The target was an anti-sigma regulatory factor (Ser/Thr protein kinase) from Streptosporangiaceae.

Target sequence: MPSWRMSRYFLGRPASVTEARRFVTVFLGGWPIVPTAELIVSELSTNAIRHSASGRFGGRFAVSIQAEPDRVWLGVVDQGGPHVPAVMHDCAHLDEHDDESGRGLLLVSCLADSWGVSGDVAGRTVWALLKVTPTLAAPATAPVTAMLGVASCR

Starting nanobody, numbered sequentially along the chain: QVQLQESGGGVVGPGGSLRLACAFSGRTFSTYVMAWFRQTPGEERDFVAAINSDGSKTSYGDFVEGRFTITRDNAKNTVNLQMNFLKPEDTADYYCAAFAYGGEFDAHEYWGQGTQVTVSS

Predicted complex (target, then binder):
């Protein structure tokens, strides 16, 4: 399947979260999952800044996009550190002990079709996959007769 | 098949200006997101700027610091990068790229061959 991919670096500062959303919107503007992608990249970028070496003086993070006809992969690459990204799996036990990264990753886990973490203390990628249900194949925009194979209309 | 041809590179002193152009052909230009990247030998390609299909939204790399402006002309099938207040660290090969706006067609990114910008101090 044809695809494209790209990535860019951002300075590890709070202002970069807005710029990361803008970057995603420029490239994915025609995709139905844009609002979800904006929210995911915002959470992942915030986590990179707050909870990894990306947020230290001179730190950076990267946002990567891989677009395929029926899916988009979003990744945030950080500069690592001792904090291991983890989802708060027990939402009923919402303690002050949970860090904000766990709340953001819980949101990502609810919004993404799948997500994961790779890498180690030297740098990690936190990624999300968004499947695009093809509205191009959706019968809602086509006449019902077209869906039924209206070769008889010839 | 999309073809991209950059032009406008050259040598300029610090603080100078250059205007890069990228000519697009082979498909419907107004359905593509257009971008500029730059690369120095031995380093990874660095994001410079992007502009969406109708020109209403833009994004810039951090190092741009307001010095560059991306524009497009859908009637002429061109994208331009106006570069002002150039610094020696802006020296690189600059590449035009095109990215398909979702859909059923070819989703490959397309790249030009690049144009060299040299800012000598």
């Amino acid at each position: 399947m044809p695809s494209w991919r790209m990535s860019r670096y951002f300075l590890g500062r709070p202002a970069s979260v807005t710029e990361a959303r803008r970057f995603v919107t420029v490239f994915l503007g025609g995709w139905p999952i844009v609002p979800t992608a904006e929210l995911i990249v915002s959470e992942l970028s915030t986590n990179a800044i707050r909870h990894s070496a990306s947020g230290r003086f001179g730190g950076r993070f990267a946002v990567s996009i891989q677009a395929e006809p029926d899916r988009v992969w979003l990744g945030v690459v950080d500069q690592g550190g001792p904090h291991v990204p983890a989802v708060m799996h027990d939402c009923a036990h919402l303690d002050e002990h949970d860090d904000e990264s766990g709340r953001g990753l819980l949101l990502v886990s609810c919004l993404a079709d799948s997500w994961g973490v790779s890498g180690d203390v030297a740098g990690r990628t936190v990624w999300a996959l968004l499947k695009v249900t093809p509205t191009l194949a959706a019968p809602a925009t086509a006449p019902v007769t077209a869906m039924l194979g209206v070769a008889s209309c010839r | 098949q999309v073809q991209l041809q950059e032009s406008g590179g050259g040598v300029v002193g610090p603080g100078g200006s250059l205007r890069l152009a990228c000519a697009f052909s082979g498909r419907t230009f107004s359905t593509y997101v257009m971008a500029w990247f730059r690369q120095t030998p031995g380093e990874e390609r660095d994001f410079v700027a992007a502009i969406n299909s109708d020109g209403s939204k833009t994004s810039y790399g951090d190092f741009v610091e307001g010095r560059f402006t991306i524009t497009r002309d859908n009637a002429k099938n061109t994208v331009n990068l106006q570069m002002n207040f150039l610094k020696p660290e802006d020296t690189a090969d600059y590449y035009c790229a095109a990215f398909a706006y979702g859909g059923e067609f070819d989703a490959h990114e397309y790249w030009g061959q690049g144009t060299q910008v040299t800012v000598s101090s």

All structures and binding effects described here came from computation rather than measurement.

## Step 1: Ser59Asp and Tyr101Phe

In the starting binder, the first parent, Ser59 in CDR2 lay against target Val26, and Tyr101 in CDR3 hydrogen-bonded to the backbone of target Gly30. Set against the parent, the Ser59Asp/Tyr101Phe variant was predicted to be far inferior in binding.

It could not be placed on the target with confidence. Either the added charge or the missing hydroxyl might have been responsible, and both changes were discarded.

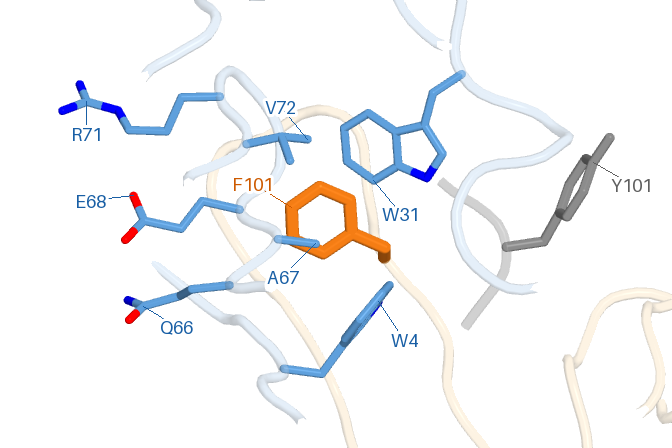
Tyr101Phe overlaid on the parent's pose near target Trp4, Trp31 and Glu68, with the old side chain gray, the new one orange and target residues blue. The close-ups each come from a single predicted structure, whose polar contacts are dashed; a bond that most other predictions lack is treated as absent in the text.

## Step 2: Phe99Ile

Phe99 in CDR3 rested on a hydrophobic patch formed by target Trp4, Met6 and Phe27. Following Phe99Ile, the binder was predicted to bind more strongly.

Isoleucine kept all three partners, and binder Trp111 now reached target Met6. The smaller, branched side chain may have let the surfaces settle closer together. This variant became the parent.

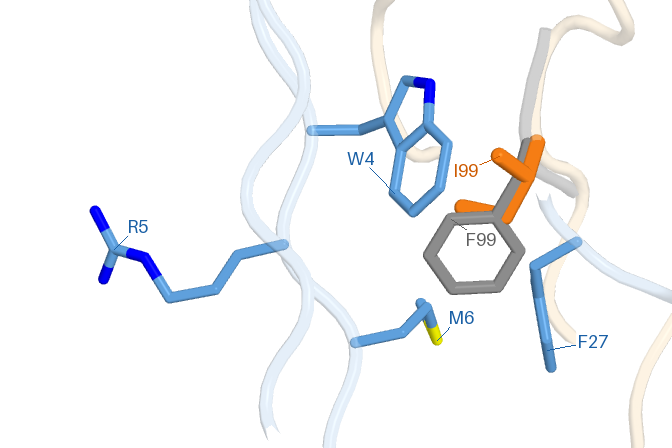
Phe99Ile with target Trp4, Arg5, Met6 and Phe27.

## Step 3: Tyr101Phe and Phe105Tyr

In CDR3, Tyr101 lay over target Gly29 and Gly30, and Phe105 against target Pro69. When Tyr101Phe and Phe105Tyr were tried together, modelled binding dropped.

Phe101 still covered both glycines, but Tyr105 only grazed target Pro69 and Leu136. Looser packing at 105 or the loss of a hydrogen-bonding group at 101 could have explained the decline. The parent was kept.

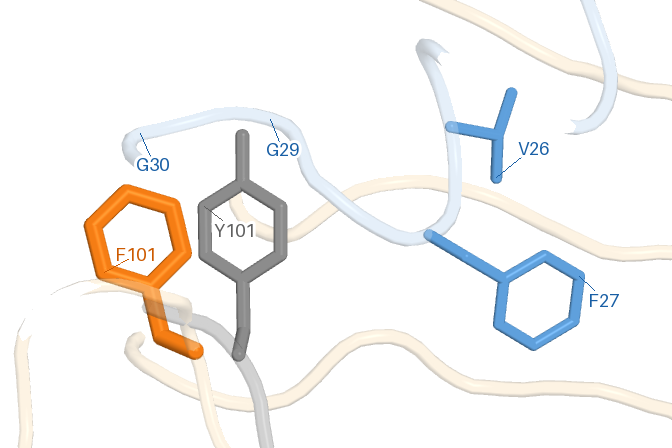
Tyr101Phe with target Val26, Phe27, Gly29 and Gly30.

## Step 4: Ala107Thr and His108Ile

Ala107 and His108 in CDR3 both touched target Pro2, and Ala107 made a main-chain hydrogen bond with target Ser3. The Ala107Thr/His108Ile variant's predicted affinity decreased sharply.

No reliable binding arrangement emerged. Both new residues branch at the beta carbon, which restricts the backbone and may have disturbed its pairing with the target's N-terminus. Neither was retained.

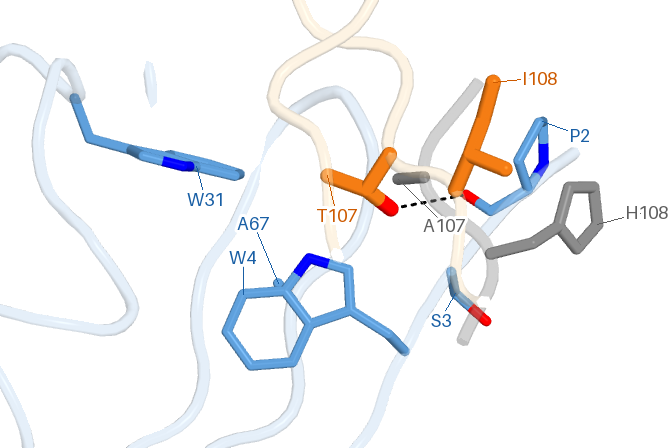
Ala107Thr and His108Ile with target Pro2, Ser3, Trp4, Trp31 and Ala67.

## Step 5: Ser59Asp

In the current parent, Ser59 sat in light contact with target Arg8, Arg22, Phe23 and Val26. The computed effect of Ser59Asp alone was to reduce binding greatly.

Asp59 formed a salt bridge with target Arg8 and leaned on Arg22. However, binder Phe47 lost target Phe23, and binder Asp62 came close to the like-charged target Glu19. The new ion pair apparently did not repay these costs, or that of stripping water from a carboxylate. Serine stayed.

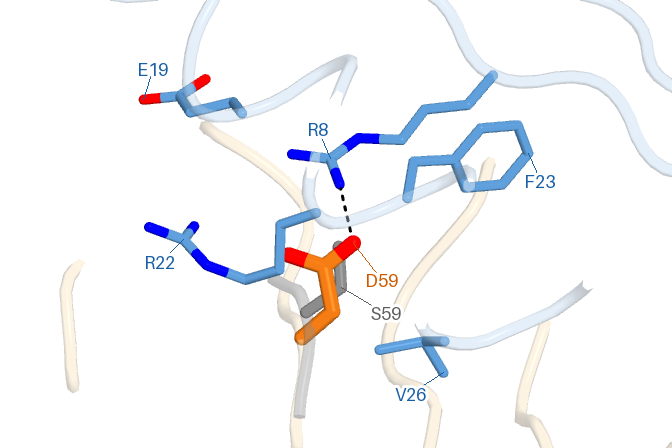
Ser59Asp with target Arg8, Glu19, Arg22, Phe23 and Val26.

## Step 6: Val33Ile and Ile99Leu

Val33 in CDR1 touched target Val26 and Phe27, while Ile99 met target Trp4, Met6 and Phe27. Compared with the parent, the Val33Ile/Ile99Leu variant was found to be much poorer in predicted binding.

Leu99 kept the same partners and Ile33 lost Val26, although binder Ser59 and Ala107 gained packing on target Val26 and Ser3, respectively. These modest shifts did not explain so large a loss. Shape may have mattered around Phe27, which both side chains touched. The pair was set aside.

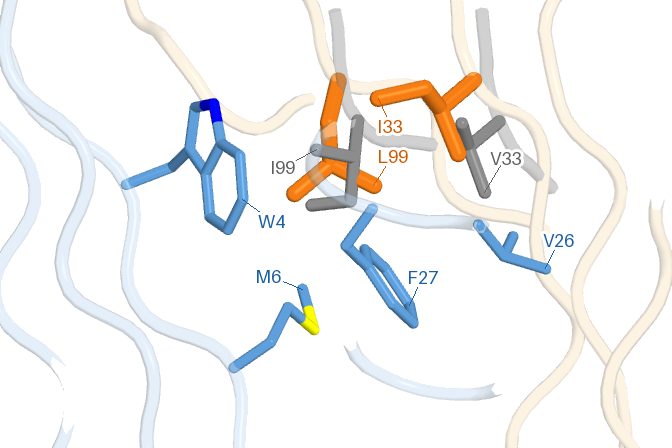
Ile99Leu and Val33Ile with target Trp4, Met6, Val26 and Phe27.

## Step 7: Tyr101Leu and Glu109Tyr

Tyr101 covered target Gly29 and Gly30. Glu109, also in CDR3, lay along target Trp4 and hydrogen-bonded to the backbone of Arg5. After Tyr101Leu and Glu109Tyr, the binder was expected to bind far more weakly.

The model gave no dependable complex. The changes removed both a flat ring suited to lying over glycines and a carboxylate suited to accepting a backbone hydrogen bond, and either loss could have mattered. The parent stood.

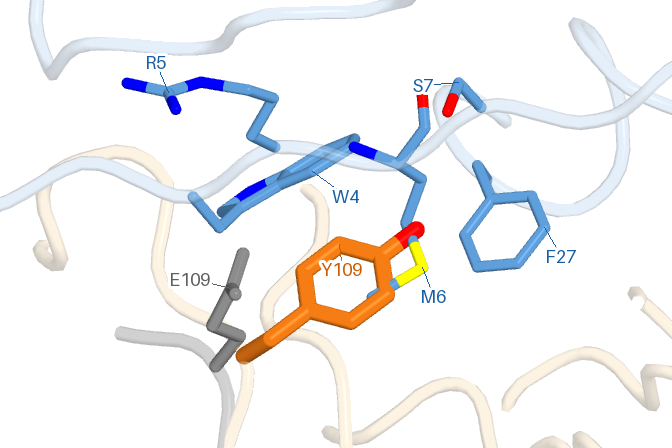
Glu109Tyr overlaid on the parent's pose, with target Trp4, Arg5, Met6, Ser7 and Phe27.

## Step 8: Ala100Met

Ala100 in CDR3 made only glancing contact with target Trp4. With Ala100Met, binding fell steeply in the model.

Residue 100 now made a backbone hydrogen bond to Trp4, while binder Ser59 and Tyr101 gained target Val26 and Trp31, respectively. The contacts thus did not account for the result, although the long side chain found no partner and may have strained the loop. Alanine was kept.

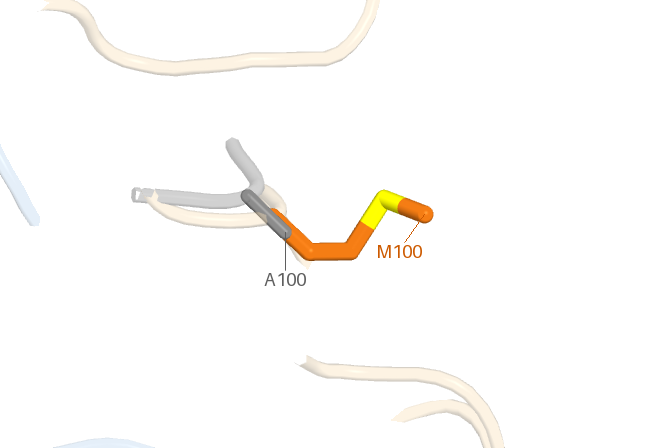
Ala100Met, with no target residue close enough to be drawn.

## Step 9: Asn52Asp and Ala107Met

Asn52 in CDR2 brushed target Val26, and Ala107 touched target Pro2 while pairing with the backbone of Ser3. Predicted affinity decreased greatly for the Asn52Asp/Ala107Met variant.

Its position on the target was uncertain. A charge beside a hydrophobic valine could have been costly, as could extra bulk at 107, which had also been enlarged in step 4. Neither change was tested alone, and neither was carried forward.

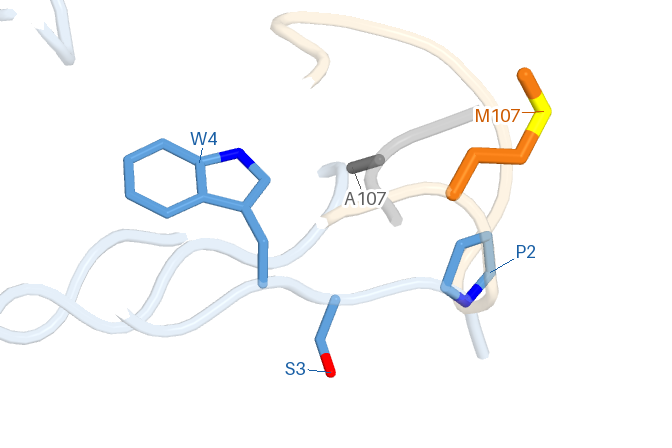
Ala107Met overlaid on the parent's pose, with target Pro2, Ser3 and Trp4.

## Step 10: Lys57Tyr and Glu109Leu

Lys57 in CDR2 rested on Thr25 in a target helix, and Glu109 held target Trp4 and the Arg5 backbone. Together, Lys57Tyr and Glu109Leu reduced predicted binding by a wide margin.

The binder shifted on the target. Tyr57 still met Thr25, and binder Ser59 gained a hydrogen bond to target Arg8, but Leu109 lay on target Met6, which binder Trp111 no longer reached. Leucine's side chain cannot hydrogen-bond, so an anchor on the target strand had probably been released. Both changes were dropped.

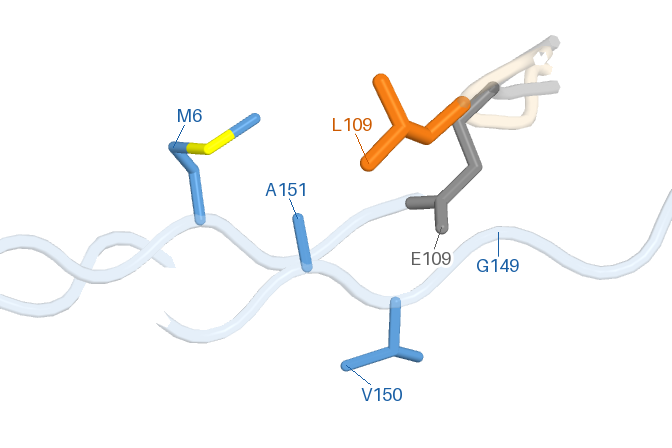
Glu109Leu, with the parent overlaid on the variant's pose, and target Met6, Gly149, Val150 and Ala151.

## Step 11: Ser59Gly

Ser59 lay at the edge of contact with target Arg8, Arg22, Phe23 and Val26. Measured only against the parent's prediction, binding of the Ser59Gly variant was far inferior.

No convincing docked structure was obtained. Glycine may have made this part of the binder too flexible. With step 5, this suggested that the site suited a small, neutral side chain, and serine remained.

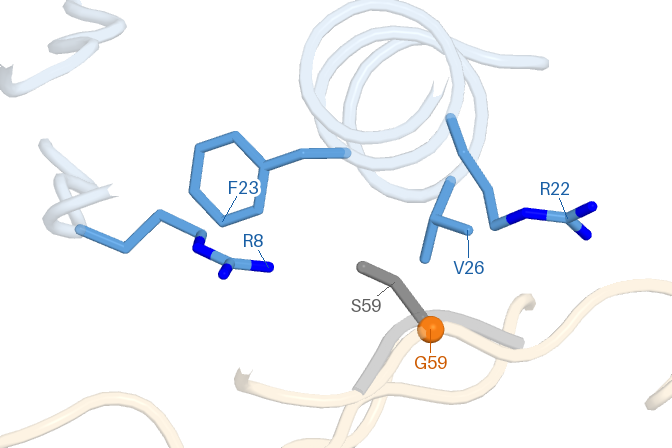
Ser59Gly overlaid on the parent's pose, with target Arg8, Arg22, Phe23 and Val26.

## Step 12: Phe105Tyr and His108Tyr

Phe105 lay against target Pro69, and His108 against target Pro2. Following Phe105Tyr and His108Tyr, the binder was computed to bind more strongly.

The contacts did not explain the gain: Tyr105 merely skimmed target Ala138, Tyr108 skimmed target Ser3, and binder Tyr101 lost target Gly29. Phe105Tyr had also been part of the weaker variant in step 3, so its effect apparently depended on, or was outweighed by, the accompanying change. Both tyrosines passed into the new parent.

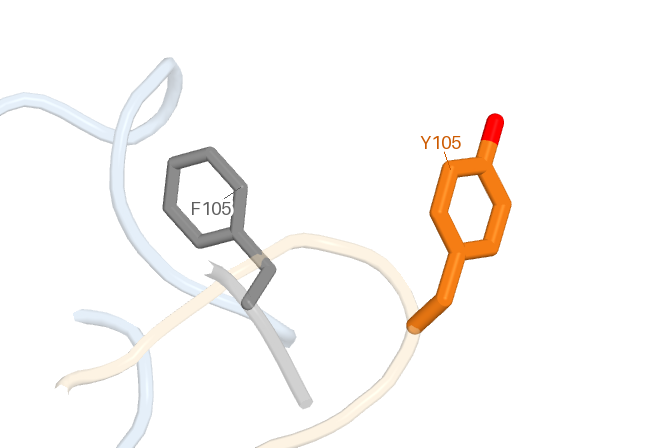
Phe105Tyr, with the parent overlaid on the variant's pose and no target residue near enough to be drawn.

## Step 13: Val33Pro

Val33 was seated against target Val26 and Phe27. When Val33Pro was tried, modelled binding dropped sharply.

Pro33 was left only just within reach of these residues. Its ring folds back onto the main chain, which probably loosened the grip on the target helix in this parent. The variant was not kept.

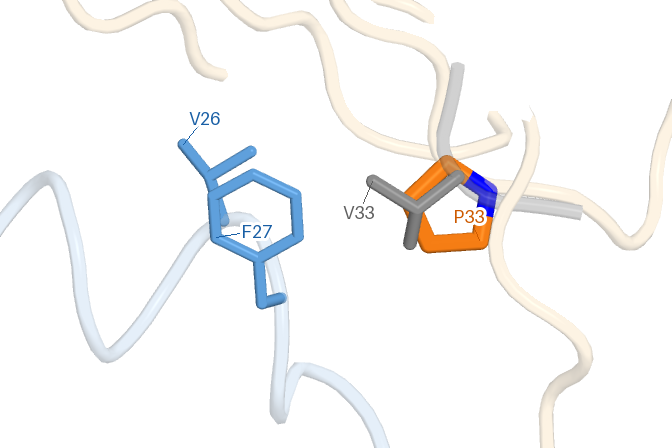
Val33Pro with target Val26 and Phe27.

## Step 14: Val33Pro and Lys57Leu

Val33 again started from its contacts with target Val26 and Phe27, and Lys57 from its contact with target Thr25. The Val33Pro/Lys57Leu variant's predicted affinity increased.

Leu57 spread across target Arg22, Thr25 and Val26, Pro33 settled on Phe27, and binder Asp106 gained target Pro2. Only Lys57Leu distinguished this variant from that of step 13, so leucine made the difference in the presence of proline. It probably fitted the nonpolar parts of the helix while removing a positive charge near Arg22. Both changes were carried forward.

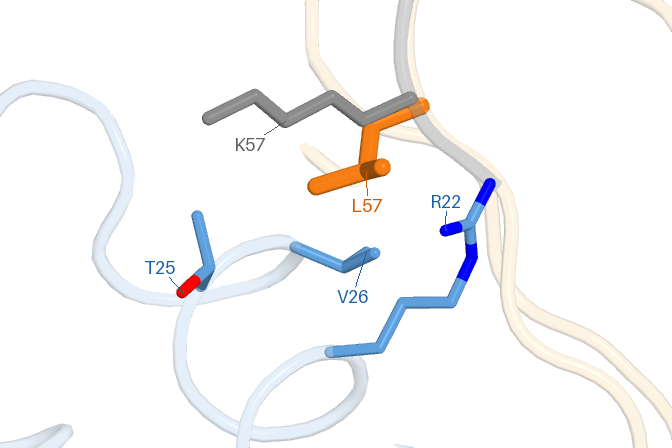
Lys57Leu with target Arg22, Thr25 and Val26.

## Step 15: Ile51Lys and Leu57Lys

Ile51 in CDR2 had marginal contact with target Val26, while Leu57 spanned target Arg22, Thr25 and Val26. The predicted effect of Ile51Lys with Leu57Lys was a large reduction in binding.

Lys51 remained marginal, Lys57 held only Thr25, and binder Pro33 lost target Phe27. Binder Tyr101 gained a backbone hydrogen bond to target Gly29 and packing on Gly29 and Trp31, evidently too little to compensate. Pro33 with Lys57 had already fared badly in step 13, so the cost of Lys51 itself was unclear. The parent was retained.

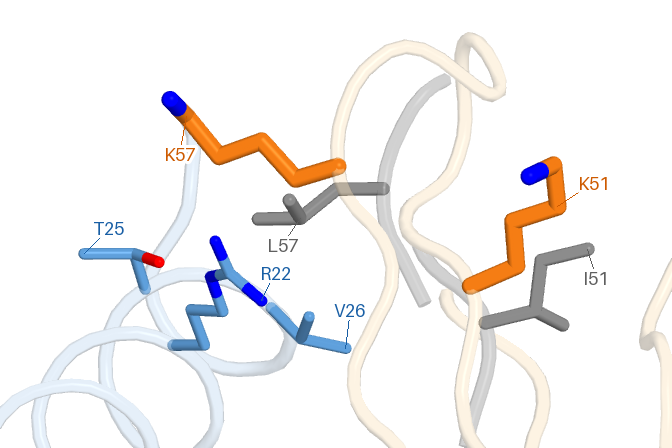
Leu57Lys and Ile51Lys with target Arg22, Thr25 and Val26.

## Step 16: Tyr108Val

In this parent, Tyr108 lay against target Met1 and Pro2. Set beside the parent, the Tyr108Val variant was found to be much inferior in computed binding.

The complex could no longer be modelled with confidence. Histidine and tyrosine had both served here, whereas the valine and isoleucine variants had not, suggesting that the target's N-terminus favored a flat ring over a beta-branched side chain. Tyrosine stayed.

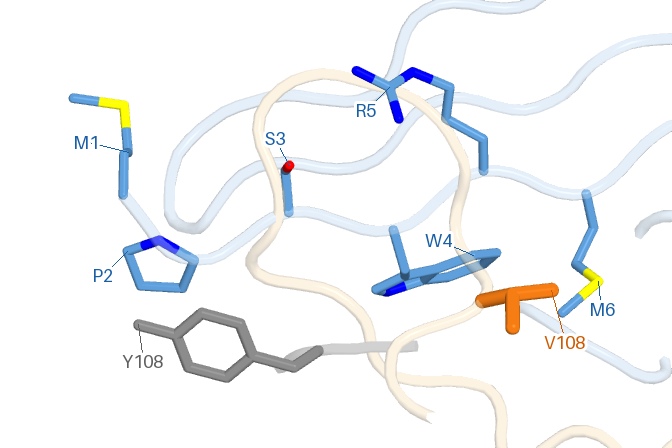
Tyr108Val overlaid on the parent's pose, with target Met1 through Met6.

## Step 17: Leu57Lys and Glu109Gln

Leu57 covered target Arg22, Thr25 and Val26, and Glu109 engaged target Trp4 and the Arg5 backbone. After Leu57Lys and Glu109Gln, the binder was predicted to bind much more weakly.

Gln109 preserved both interactions, but Lys57 only grazed Thr25 and Val26. Binder Asp106 lost target Pro2, while binder Ala100 gained a backbone hydrogen bond to target Trp4 and Tyr101 reached target Trp31. Losing leucine's packing was the likelier cause, though the neutral glutamine may have contributed. Neither change was adopted.

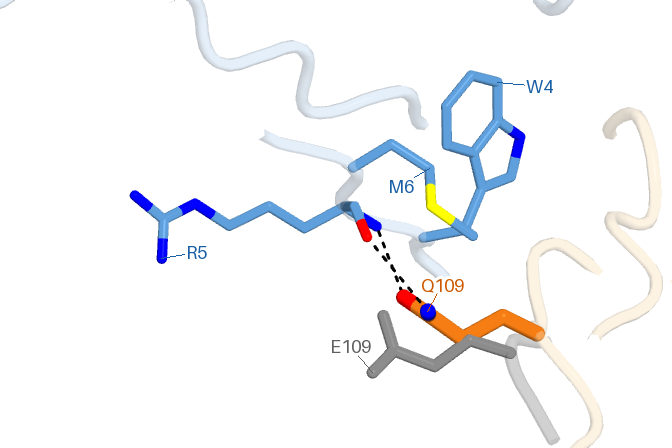
Glu109Gln with target Trp4, Arg5 and Met6.

## Step 18: Tyr105Gly and Glu109Gln

Tyr105 now nestled among target Trp31, Pro32, Pro69 and Val132, and Glu109 held target Trp4 and the Arg5 backbone. With Tyr105Gly and Glu109Gln, binding dropped according to the model.

Gly105 made no lasting contact, whereas Gln109 kept its partners and added target Met6. Binder Tyr101 and Tyr108 gained some packing, but Leu57 lost target Arg22, Asp106 lost Pro2, and Ala107 lost its main-chain bond to Ser3. Removing the ring probably loosened CDR3, although the two changes were not separated. The parent stood.

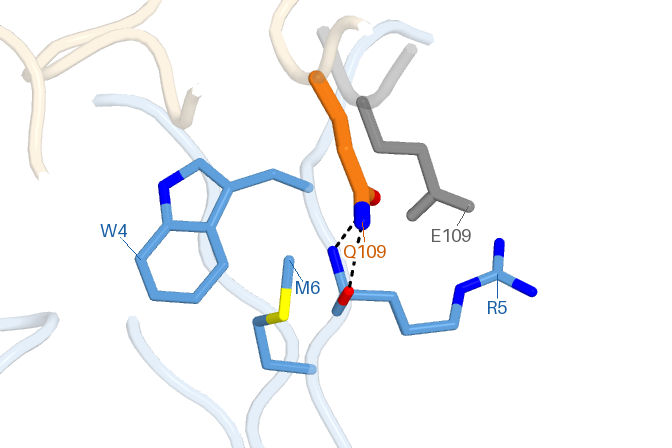
Glu109Gln beside target Trp4, Arg5 and Met6.

## The resulting design

The best design was that of step 14, carrying Val33Pro, Lys57Leu, Phe99Ile, Phe105Tyr and His108Tyr. It was predicted to bind far better than the starting nanobody, with a confidently modelled interface.

Final sequence: QVQLQESGGGVVGPGGSLRLACAFSGRTFSTYPMAWFRQTPGEERDFVAAINSDGSLTSYGDFVEGRFTITRDNAKNTVNLQMNFLKPEDTADYYCAAIAYGGEYDAYEYWGQGTQVTVSS

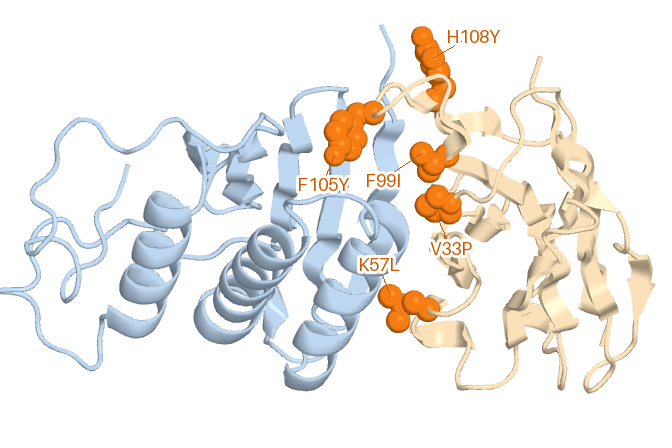
The whole final complex, with the target pale blue, the binder pale orange and side chains that differ from the start as orange spheres.

## What the predictions favored

On the target helix from Arg22 to Phe27, the predictions favored close nonpolar packing. Binder Pro33, Ala35, Phe47 and Ala50 surrounded target Phe27, and Leu57 covered Arg22, Thr25 and Val26. Proline at 33 succeeded only alongside that leucine, and position 59 did best as a small, neutral serine.

Along the target's N-terminus and first strand, they favored hydrophobic contact combined with backbone hydrogen bonds. Binder Ile99 met target Trp4 and Met6, while Ala107, Glu109 and Asp62 bonded to the backbones of target Ser3, Arg5 and Leu11, respectively. Target Arg8 was held by the backbone of binder Tyr60 and a salt bridge from Asp62. Aromatic residues suited the surrounding loops, with binder Tyr101 hydrogen-bonded to target Trp31, Tyr105 against Trp31, Pro32, Pro69 and Val132, and Tyr108 over Met1 and Pro2.

Single changes argued against aspartate or glycine at 59, methionine at 100 and valine at 108. Paired changes argued less firmly against enlarging Ala107, replacing Glu109 or Tyr101, removing the ring at 105 and restoring lysine at 57. An added salt bridge or hydrogen bond did not by itself ensure better predicted binding.